Client: Which surface of this GyrI-like domain-containing protein from Aestuariimicrobium does my nanobody cover?

Target: MTEDVVQVRVRKVPEQQVVSLTRTVRVGQIDEHIERASQILGELAEPVAPVFVLYHGEVSEVTANPVEVCQPVRSLVGMPVRDEVVARVEPEHVEAYVTITKAETDYPEIMGAYGAVDEWVNRRRVVVSDSPREVYFADFSTARMDELVCDVAFPIEGYQGSLDTPTGQPARPHAG

Starting nanobody: EVQLVESGGGLVQAGGSLRLSCVASGITFGLERVAWYRQPPGNERDWVATIIFDLKLYADSVKGRFTVSRDNAKNTLYLQMNSLEPEDTATYYCWDQKHQIWGQGTLVTVSS

Predicted complex (target, then binder):
């Protein structure tokens, strides 16, 4: 058995103008929702950063809760209001994250990544300042199972160490 | 003074249920990270469950059997433990990361 070295890294994320689409789904519906939402949002406005996903409650085979798919865009100016699409500003923040493979994004494997960041936050005495998110920076549909596709990230405050250089490249849409 | 006080532990037969409470005084359980840990007799303290905003995380050994929750109005964190087994016997501790404090613990004993 190979012991994986999980490395938590820290980066600064600039303020983002975001369009998002939320549906109440069970765990088996997440991939389809992310794919459809990414398509809708990407056609609505010019993407400028990876799609990220927020979970507004536990999602399981028997429990459904809102899942918000967020697309950072170049501008919210002139955006038409749509019933299911929300335009909002995601604040500038610092986040701790781990990068995981396509295989590791599946449930329950992904919970290991959340656990790793949670443990790191606890040991460092930093404060989680906003909801954890999954940031999909790669073309999920074409990636191999061992390719890196997602960051599991916790916004934090109180960190005083080295930061990674942020990237501005938009991610390819998540394909369920 | 900031204190976390656990309660609800006791002796229960295998297959039974208990609900633990952790009441904070001197602080408010906010949206920050709060957690349950347990220390089995003669062993190190193991992580059990965490709440961060709307996210709930569980150790594999308790997933499906334990539910963590909180009541912000009562400044209380809960751990509902169902389908208890003798391996769940431990002293259970509440942890508040922001203030870096532990409670005194509450003992849970599960008889076979």
């Amino acid at each position: 058995m190979t012991e994986d070295v999980v490395q938590v890294r820290v980066r600064k994320v600039p303020e983002q103008q975001v369009v998002s689409l939320t549906r109440t789904v069970r765990v088996g519906q997440i991939d389809e929702h992310i794919e459809r939402a990414s398509q809708i949002l990407g056609e609505l406005a010019e993407p400028v950063a990876p799609v990220f996903v927020l979970y507004h409650g536990e999602v399981s085979e028997v429990t459904a809760n809102p899942v918000e798919v967020c697309q950072p865009v170049r501008s919210l100016v002139g955006m038409p209001v749509r019933d299911e699409v929300v335009a909002r500003v995601e604040p500038e923040h610092v986040e701790a994250y781990v990068t995981i493979t396509k295989a590791e994004t599946d449930y329950p494997e992904i919970m290991g990544a959340y656990g790793a960041v949670d443990e790191w936050v606890n040991r460092r005495r930093v404060v989680v300042s906003d909801s954890p998110r999954e940031v999909y920076f790669a073309d999920f549909s074409t990636a191999r199972m061992d390719e890196l596709v997602c960051d599991v990230a916790f916004p934090i405050e109180g960190y005083q160490g080295s930061l990674d250089t942020p990237t501005g490249q938009p991610a390819r849409p998540h394909a369920g | 003074e900031v204190q976390l006080v656990e309660s609800g532990g006791g002796l229960v037969q295998a297959g039974g249920s208990l609900r633990l409470s952790c009441v904070a005084s001197g602080i408010t359980f906010g949206l920050e990270r709060v957690a349950w840990y347990r220390q089995p007799p003669g062993n190190e303290r193991d992580w059990v469950a965490t709440i961060i905003f709307d996210l709930k995380l569980y150790a594999d050994s308790v997933k499906g059997r334990f539910t963590v929750s909180r009541d912000n109005a009562k400044n209380t964190l809960y751990l509902q433990m169902n389908s208890l087994e003798p391996e769940d016997t431990a002293t259970y501790y509440c942890w508040d990361q922001k203030h870096q404090i532990w409670g005194q613990g509450t003992l849970v004993t599960v008889s076979s």

Consultant: It covers one face of a helix and the neighboring loops. All structures and binding effects here are model predictions, not experimental findings. Numbering is sequential along each chain, with no antibody scheme.

On the target helix, Asp118 forms a salt bridge with binder Arg33 and a hydrogen bond with binder Thr50, while Tyr114 lies against binder Leu55 and Leu57. Binder Ile52 and Phe53 cover the target loop from Val128 to Pro132, and binder Gln97 hydrogen-bonds to the backbone of target Val126.

Client: Taking that design as the incumbent, how does round one fare, with p.Arg33Thr + p.Asp54Asn + p.Leu55Ile + p.Leu57Ile?

Consultant: It is less likely to bind, by the model. In CDR1, threonine cannot reproduce arginine's salt bridge to target Asp118. The CDR2 changes alter side chains resting on target Gly57, Tyr114, Asp118 and Pro132. The variant has no reliable placement, and no single change can be blamed.

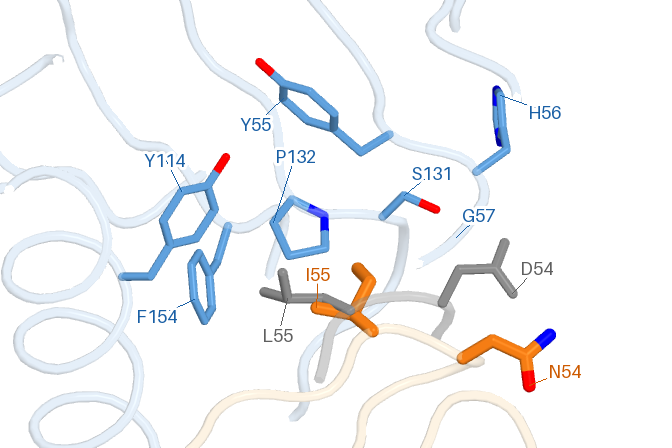
Binder p.Asp54Asn + p.Leu55Ile is overlaid on the earlier pose near target Gly57, Tyr114 and Pro132, with old side chains gray, new ones orange and target residues blue. Only one of the repeated predictions is pictured each time, with dashes for its possible hydrogen bonds; only those that persist from model to model count as bonds in the text.

Client: What about p.Leu57Trp in round two?

Consultant: The model makes binding less likely. This CDR2 leucine sits against target Tyr114 and Asp118. A bulky indole may not fit beside the helix, though its contacts cannot be predicted with confidence.

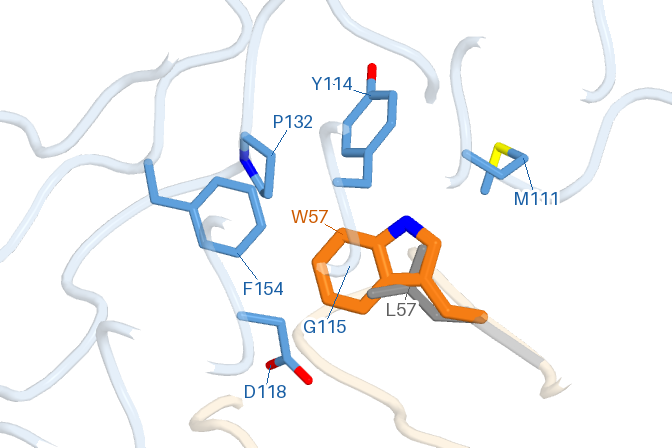
Binder p.Leu57Trp is overlaid near target Tyr114, Gly115 and Asp118.

Client: Round three is p.Glu32Val + p.Arg33His + p.Thr50Lys + p.Leu55Phe.

Consultant: This combination is predicted to be less likely to bind. Binder Glu32 only grazes target Val128, but binder Arg33 and Thr50 both engage target Asp118, and binder Leu55 meets target Tyr114 and Pro132. Changing their reach and shape could disturb both polar bonds and packing. No dependable complex emerges to tell those effects apart.

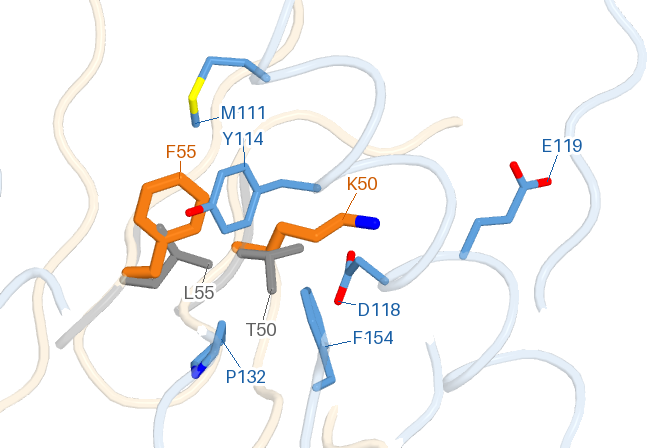
Binder p.Thr50Lys + p.Leu55Phe is overlaid near target Tyr114, Asp118 and Pro132.

Client: And round four, p.Arg33Leu + p.Phe53Tyr + p.Leu55Ile + p.Lys56Phe?

Consultant: By the model, it is less likely to bind. It removes the charge facing target Asp118, adds a hydroxyl to the ring covering target Val128 to Ser131, and shifts the branching beside target Tyr114. Binder Lys56 has only a glancing contact with target Met111 to lose. The new contacts are uncertain, as is each change's share.

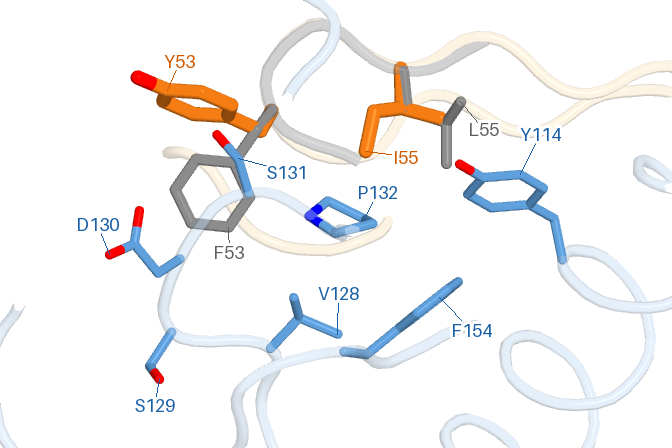
Binder p.Phe53Tyr + p.Leu55Ile is overlaid near target Tyr114 and Val128 to Pro132.

Client: What does p.Arg33Leu do alone, in round five?

Consultant: It leaves the nanobody less likely to bind in the model, so the starting design remains the incumbent. Leucine can replace neither the salt bridge to target Asp118 nor the hydrogen bond to target Asn122. The variant cannot be placed reliably, which suggests that the starting interface leans on those bonds.

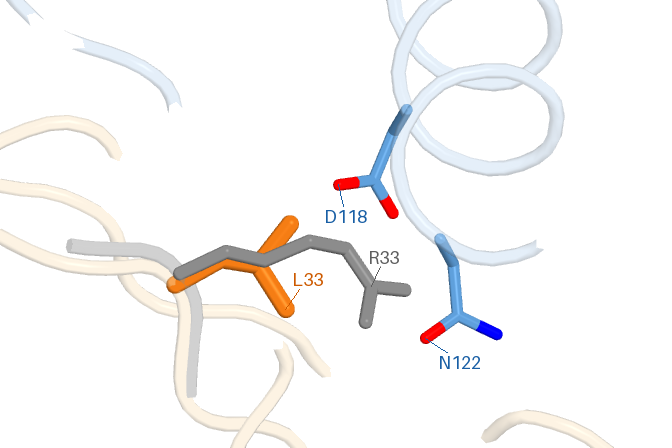
Binder p.Arg33Leu is overlaid near target Asp118 and Asn122.

Client: Round six is p.Gln97Asn, in CDR3.

Consultant: The model finds this far more likely to bind, and it becomes the incumbent. Glutamine hydrogen-bonds to the backbone of target Val126, whereas asparagine bonds to the backbones of both Val126 and Val128. Binder Arg33 also gains contact with target Val128. Being one methylene shorter probably puts the amide in better register with the loop's exposed backbone.

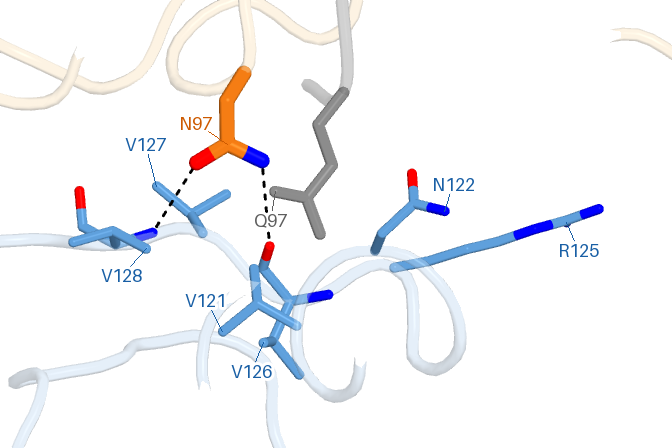
Binder p.Gln97Asn is shown beside target Val126, Val127 and Val128.

Client: How about p.Asn97Phe in round seven?

Consultant: Binding becomes far less likely, by the model. A phenyl ring cannot supply the amide's hydrogen bonds to target Val126 and Val128, and no trustworthy pose results. Although this stretch is rich in valine, it seems to offer the binder mainly polar backbone here.

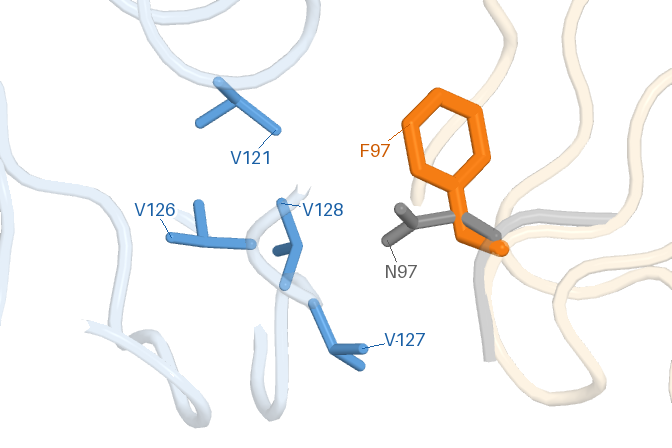
Binder p.Asn97Phe is overlaid near target Val126, Val127 and Val128.

Client: Round eight brings p.Thr50Arg.

Consultant: The prediction is that it is far less likely to bind. This CDR2 threonine rests against target Asp118 and hydrogen-bonds to it. Arginine offers a complementary charge, but may be too long for that spacing, especially with binder Arg33 already on the same aspartate. Where it would sit is unresolved.

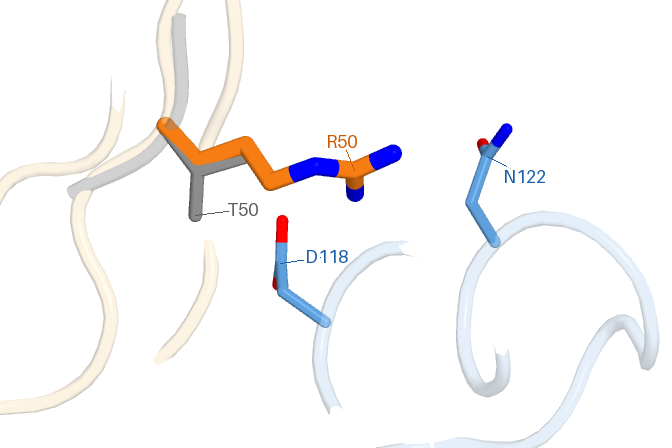
Binder p.Thr50Arg is overlaid near target Asp118 and Asn122.

Client: What happens with p.Phe53Ile in round nine?

Consultant: It is much less likely to bind, according to the model. The CDR2 ring lies against target Asp130 and Ser131 in the incumbent. A flat aromatic face plausibly covers this loop better than a branched side chain, though the variant gives no firm geometry to compare.

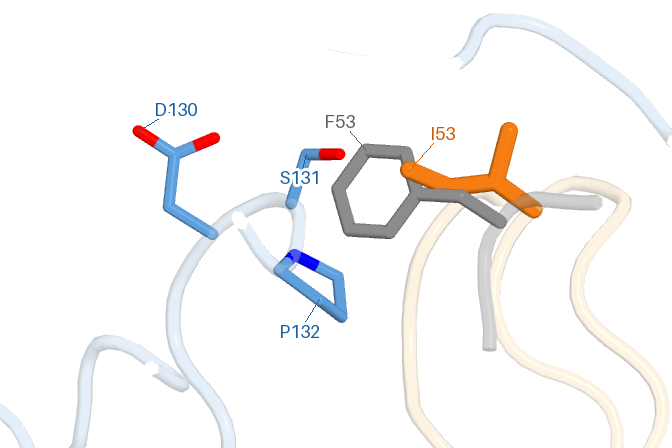
Binder p.Phe53Ile is overlaid near target Asp130, Ser131 and Pro132.

Client: And p.Ile52Val in round ten?

Consultant: That is more likely to bind, by the model, and joins Asn97 in the incumbent. Isoleucine at this CDR2 position touches target Pro132 and Phe154, while valine touches target Val128. Binder Phe53 gains target Ser129 and Pro132, and binder Leu55 gains target Phe154. Trimming one carbon may let the neighboring side chains settle closer.

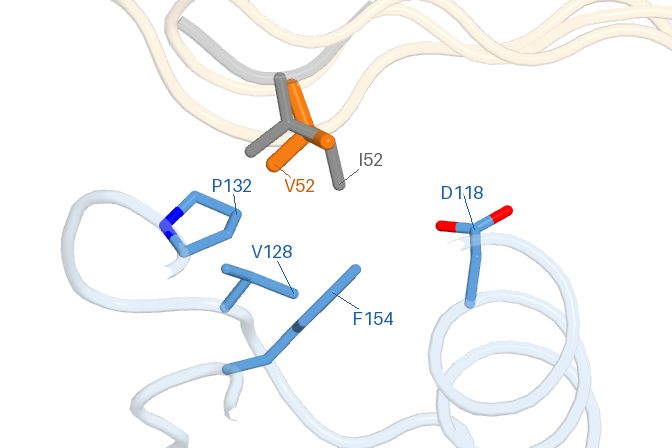
Binder p.Ile52Val is shown with target Val128, Pro132 and Phe154.

Client: Round eleven combines p.Gly30Pro + p.Arg33Thr + p.Asp54Asn + p.Leu55Val.

Consultant: The model judges the set more likely to bind, and all four changes carry forward. Binder Asn54 keeps the aspartate's contacts with target His56 and Gly57 and adds a hydrogen bond to the backbone of target Tyr55. Binder Thr33 touches target Val128, and the salt bridge to Asp118 is gone. Binder Val55 keeps target Tyr114 but loses Phe154. Binder Pro30, like the glycine, makes no lasting contact, though it might stiffen CDR1.

Nearby, binder Val52 shifts from target Val128 to Pro132 and Phe154, and binder Lys56 reaches target Glu58. No one change can take the credit. Both p.Arg33Thr and p.Asp54Asn also appear in round one's losing set, so the surrounding residues seem to matter.

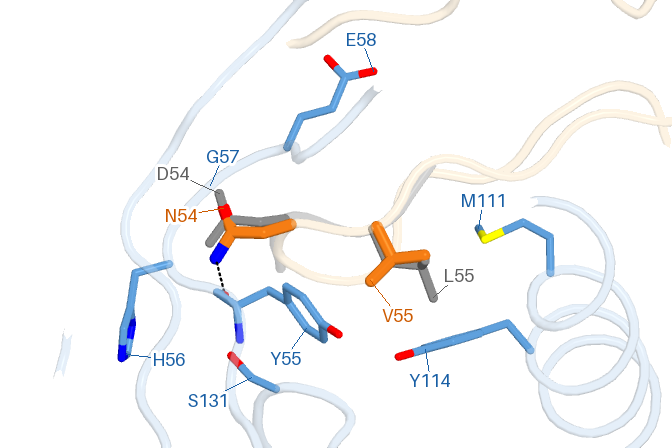
Binder p.Asp54Asn + p.Leu55Val is shown with target Tyr55, His56, Gly57 and Tyr114.

Client: Round twelve combines p.Val52Ile + p.Phe53Tyr + p.Leu57Ile + p.Asn97Lys.

Consultant: This set comes out far less likely to bind in the model. Lysine lacks the amide that bonds to target Val126 and Val128, and the return to isoleucine beside target Pro132 and Phe154 reverses round ten. The other changes alter packing on the target's loop and helix. Earlier rounds make binder positions 97 and 52 suspects, but the complex is too uncertain to assign a cause.

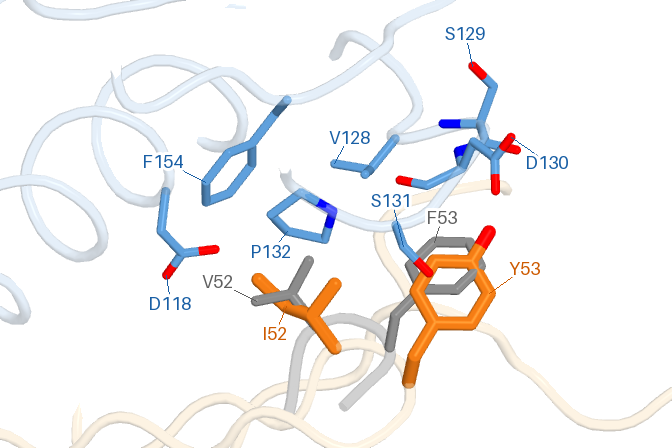
Binder p.Val52Ile + p.Phe53Tyr is overlaid near target Val128 to Pro132 and Phe154.

Client: What of p.Val34Met in round thirteen?

Consultant: By the model, binding is far less likely. Neither residue at this CDR1 position makes steady contact with the target, and the only loss is binder Asn54's contact with target His56. That hardly explains so large an effect. Methionine might disturb the nanobody's internal packing beneath its loops.

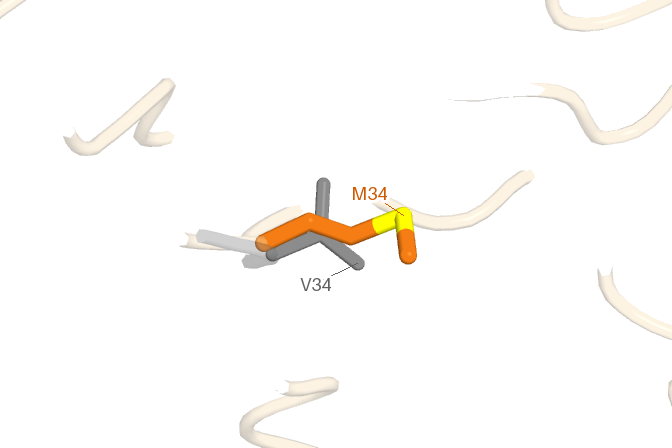
Binder p.Val34Met is shown with no target residue close enough to draw.

Client: Round fourteen is p.Lys56Leu.

Consultant: It is about as likely to bind as the incumbent, by the model, and is not kept. Leucine at this CDR2 position still touches target Glu58 but gives up lysine's salt bridge. That pairing may be worth little, as is common where water competes for charged groups.

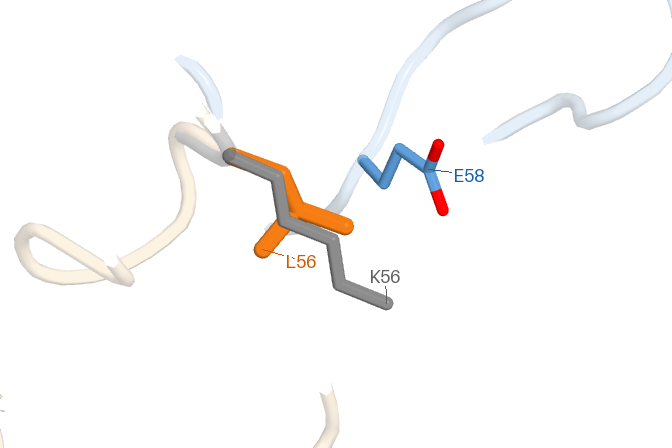
Binder p.Lys56Leu is shown beside target Glu58.

Client: And p.Lys98Arg in round fifteen?

Consultant: The predicted likelihood of binding is essentially unchanged, so the incumbent stays. The CDR3 lysine only brushes target Val127 and Glu157, whereas arginine rests on the valine and forms a salt bridge with the glutamate. The cost of desolvating and ordering a flexible side chain may cancel the gain.

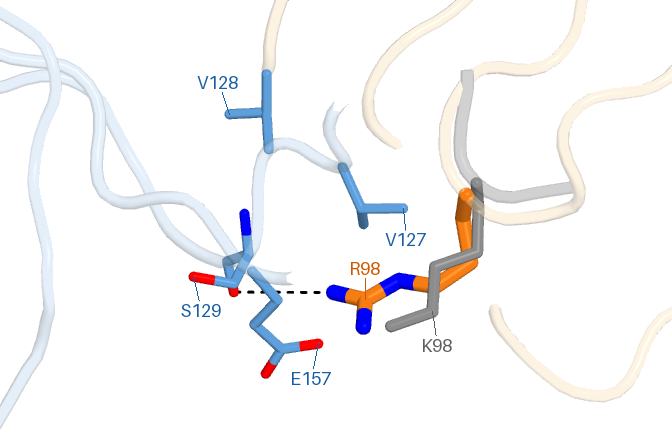
Binder p.Lys98Arg is shown with target Val127 and Glu157.

Client: Which design is best overall?

Consultant: The one from round eleven, which carries p.Gly30Pro + p.Arg33Thr + p.Ile52Val + p.Asp54Asn + p.Leu55Val + p.Gln97Asn. The model is confident of its interface and finds it far more likely to bind than the starting nanobody.

Its sequence: EVQLVESGGGLVQAGGSLRLSCVASGITFPLETVAWYRQPPGNERDWVATIVFNVKLYADSVKGRFTVSRDNAKNTLYLQMNSLEPEDTATYYCWDNKHQIWGQGTLVTVSS

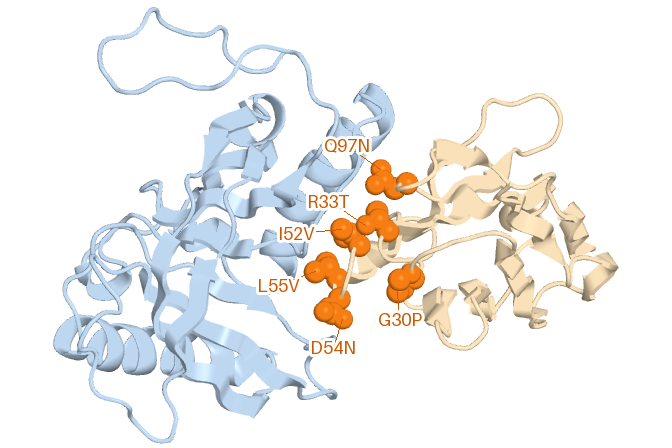
The whole final complex is shown with the target pale blue, the binder pale orange and side chains that differ from the start as orange spheres.

Client: So what does this target want from a binder?

Consultant: The predictions favor a short amide at binder position 97, where asparagine bonds to the backbone of target Val126 and Val128. Binder Asn54 similarly meets the backbone of target Tyr55, although it is supported only as part of a group, like Pro30, Thr33 and Val55.

For packing, they favor binder Phe53's ring along target Val128 to Pro132, compact binder Val52 on target Pro132 and Phe154, and binder Val55 and Leu57 on target Tyr114. On the helix, small polar binder Thr50 hydrogen-bonds to target Asp118, and the binder's framework Tyr37 to target Asn122.

They disfavor bulky replacements at binder positions 34, 50, 57 and 97, isoleucine at 53 and, in the starting design, leucine at 33. Salt bridges from binder positions 56 and 98 make little predicted difference, so close fit and backbone hydrogen bonds appear to count for more than added charge pairs.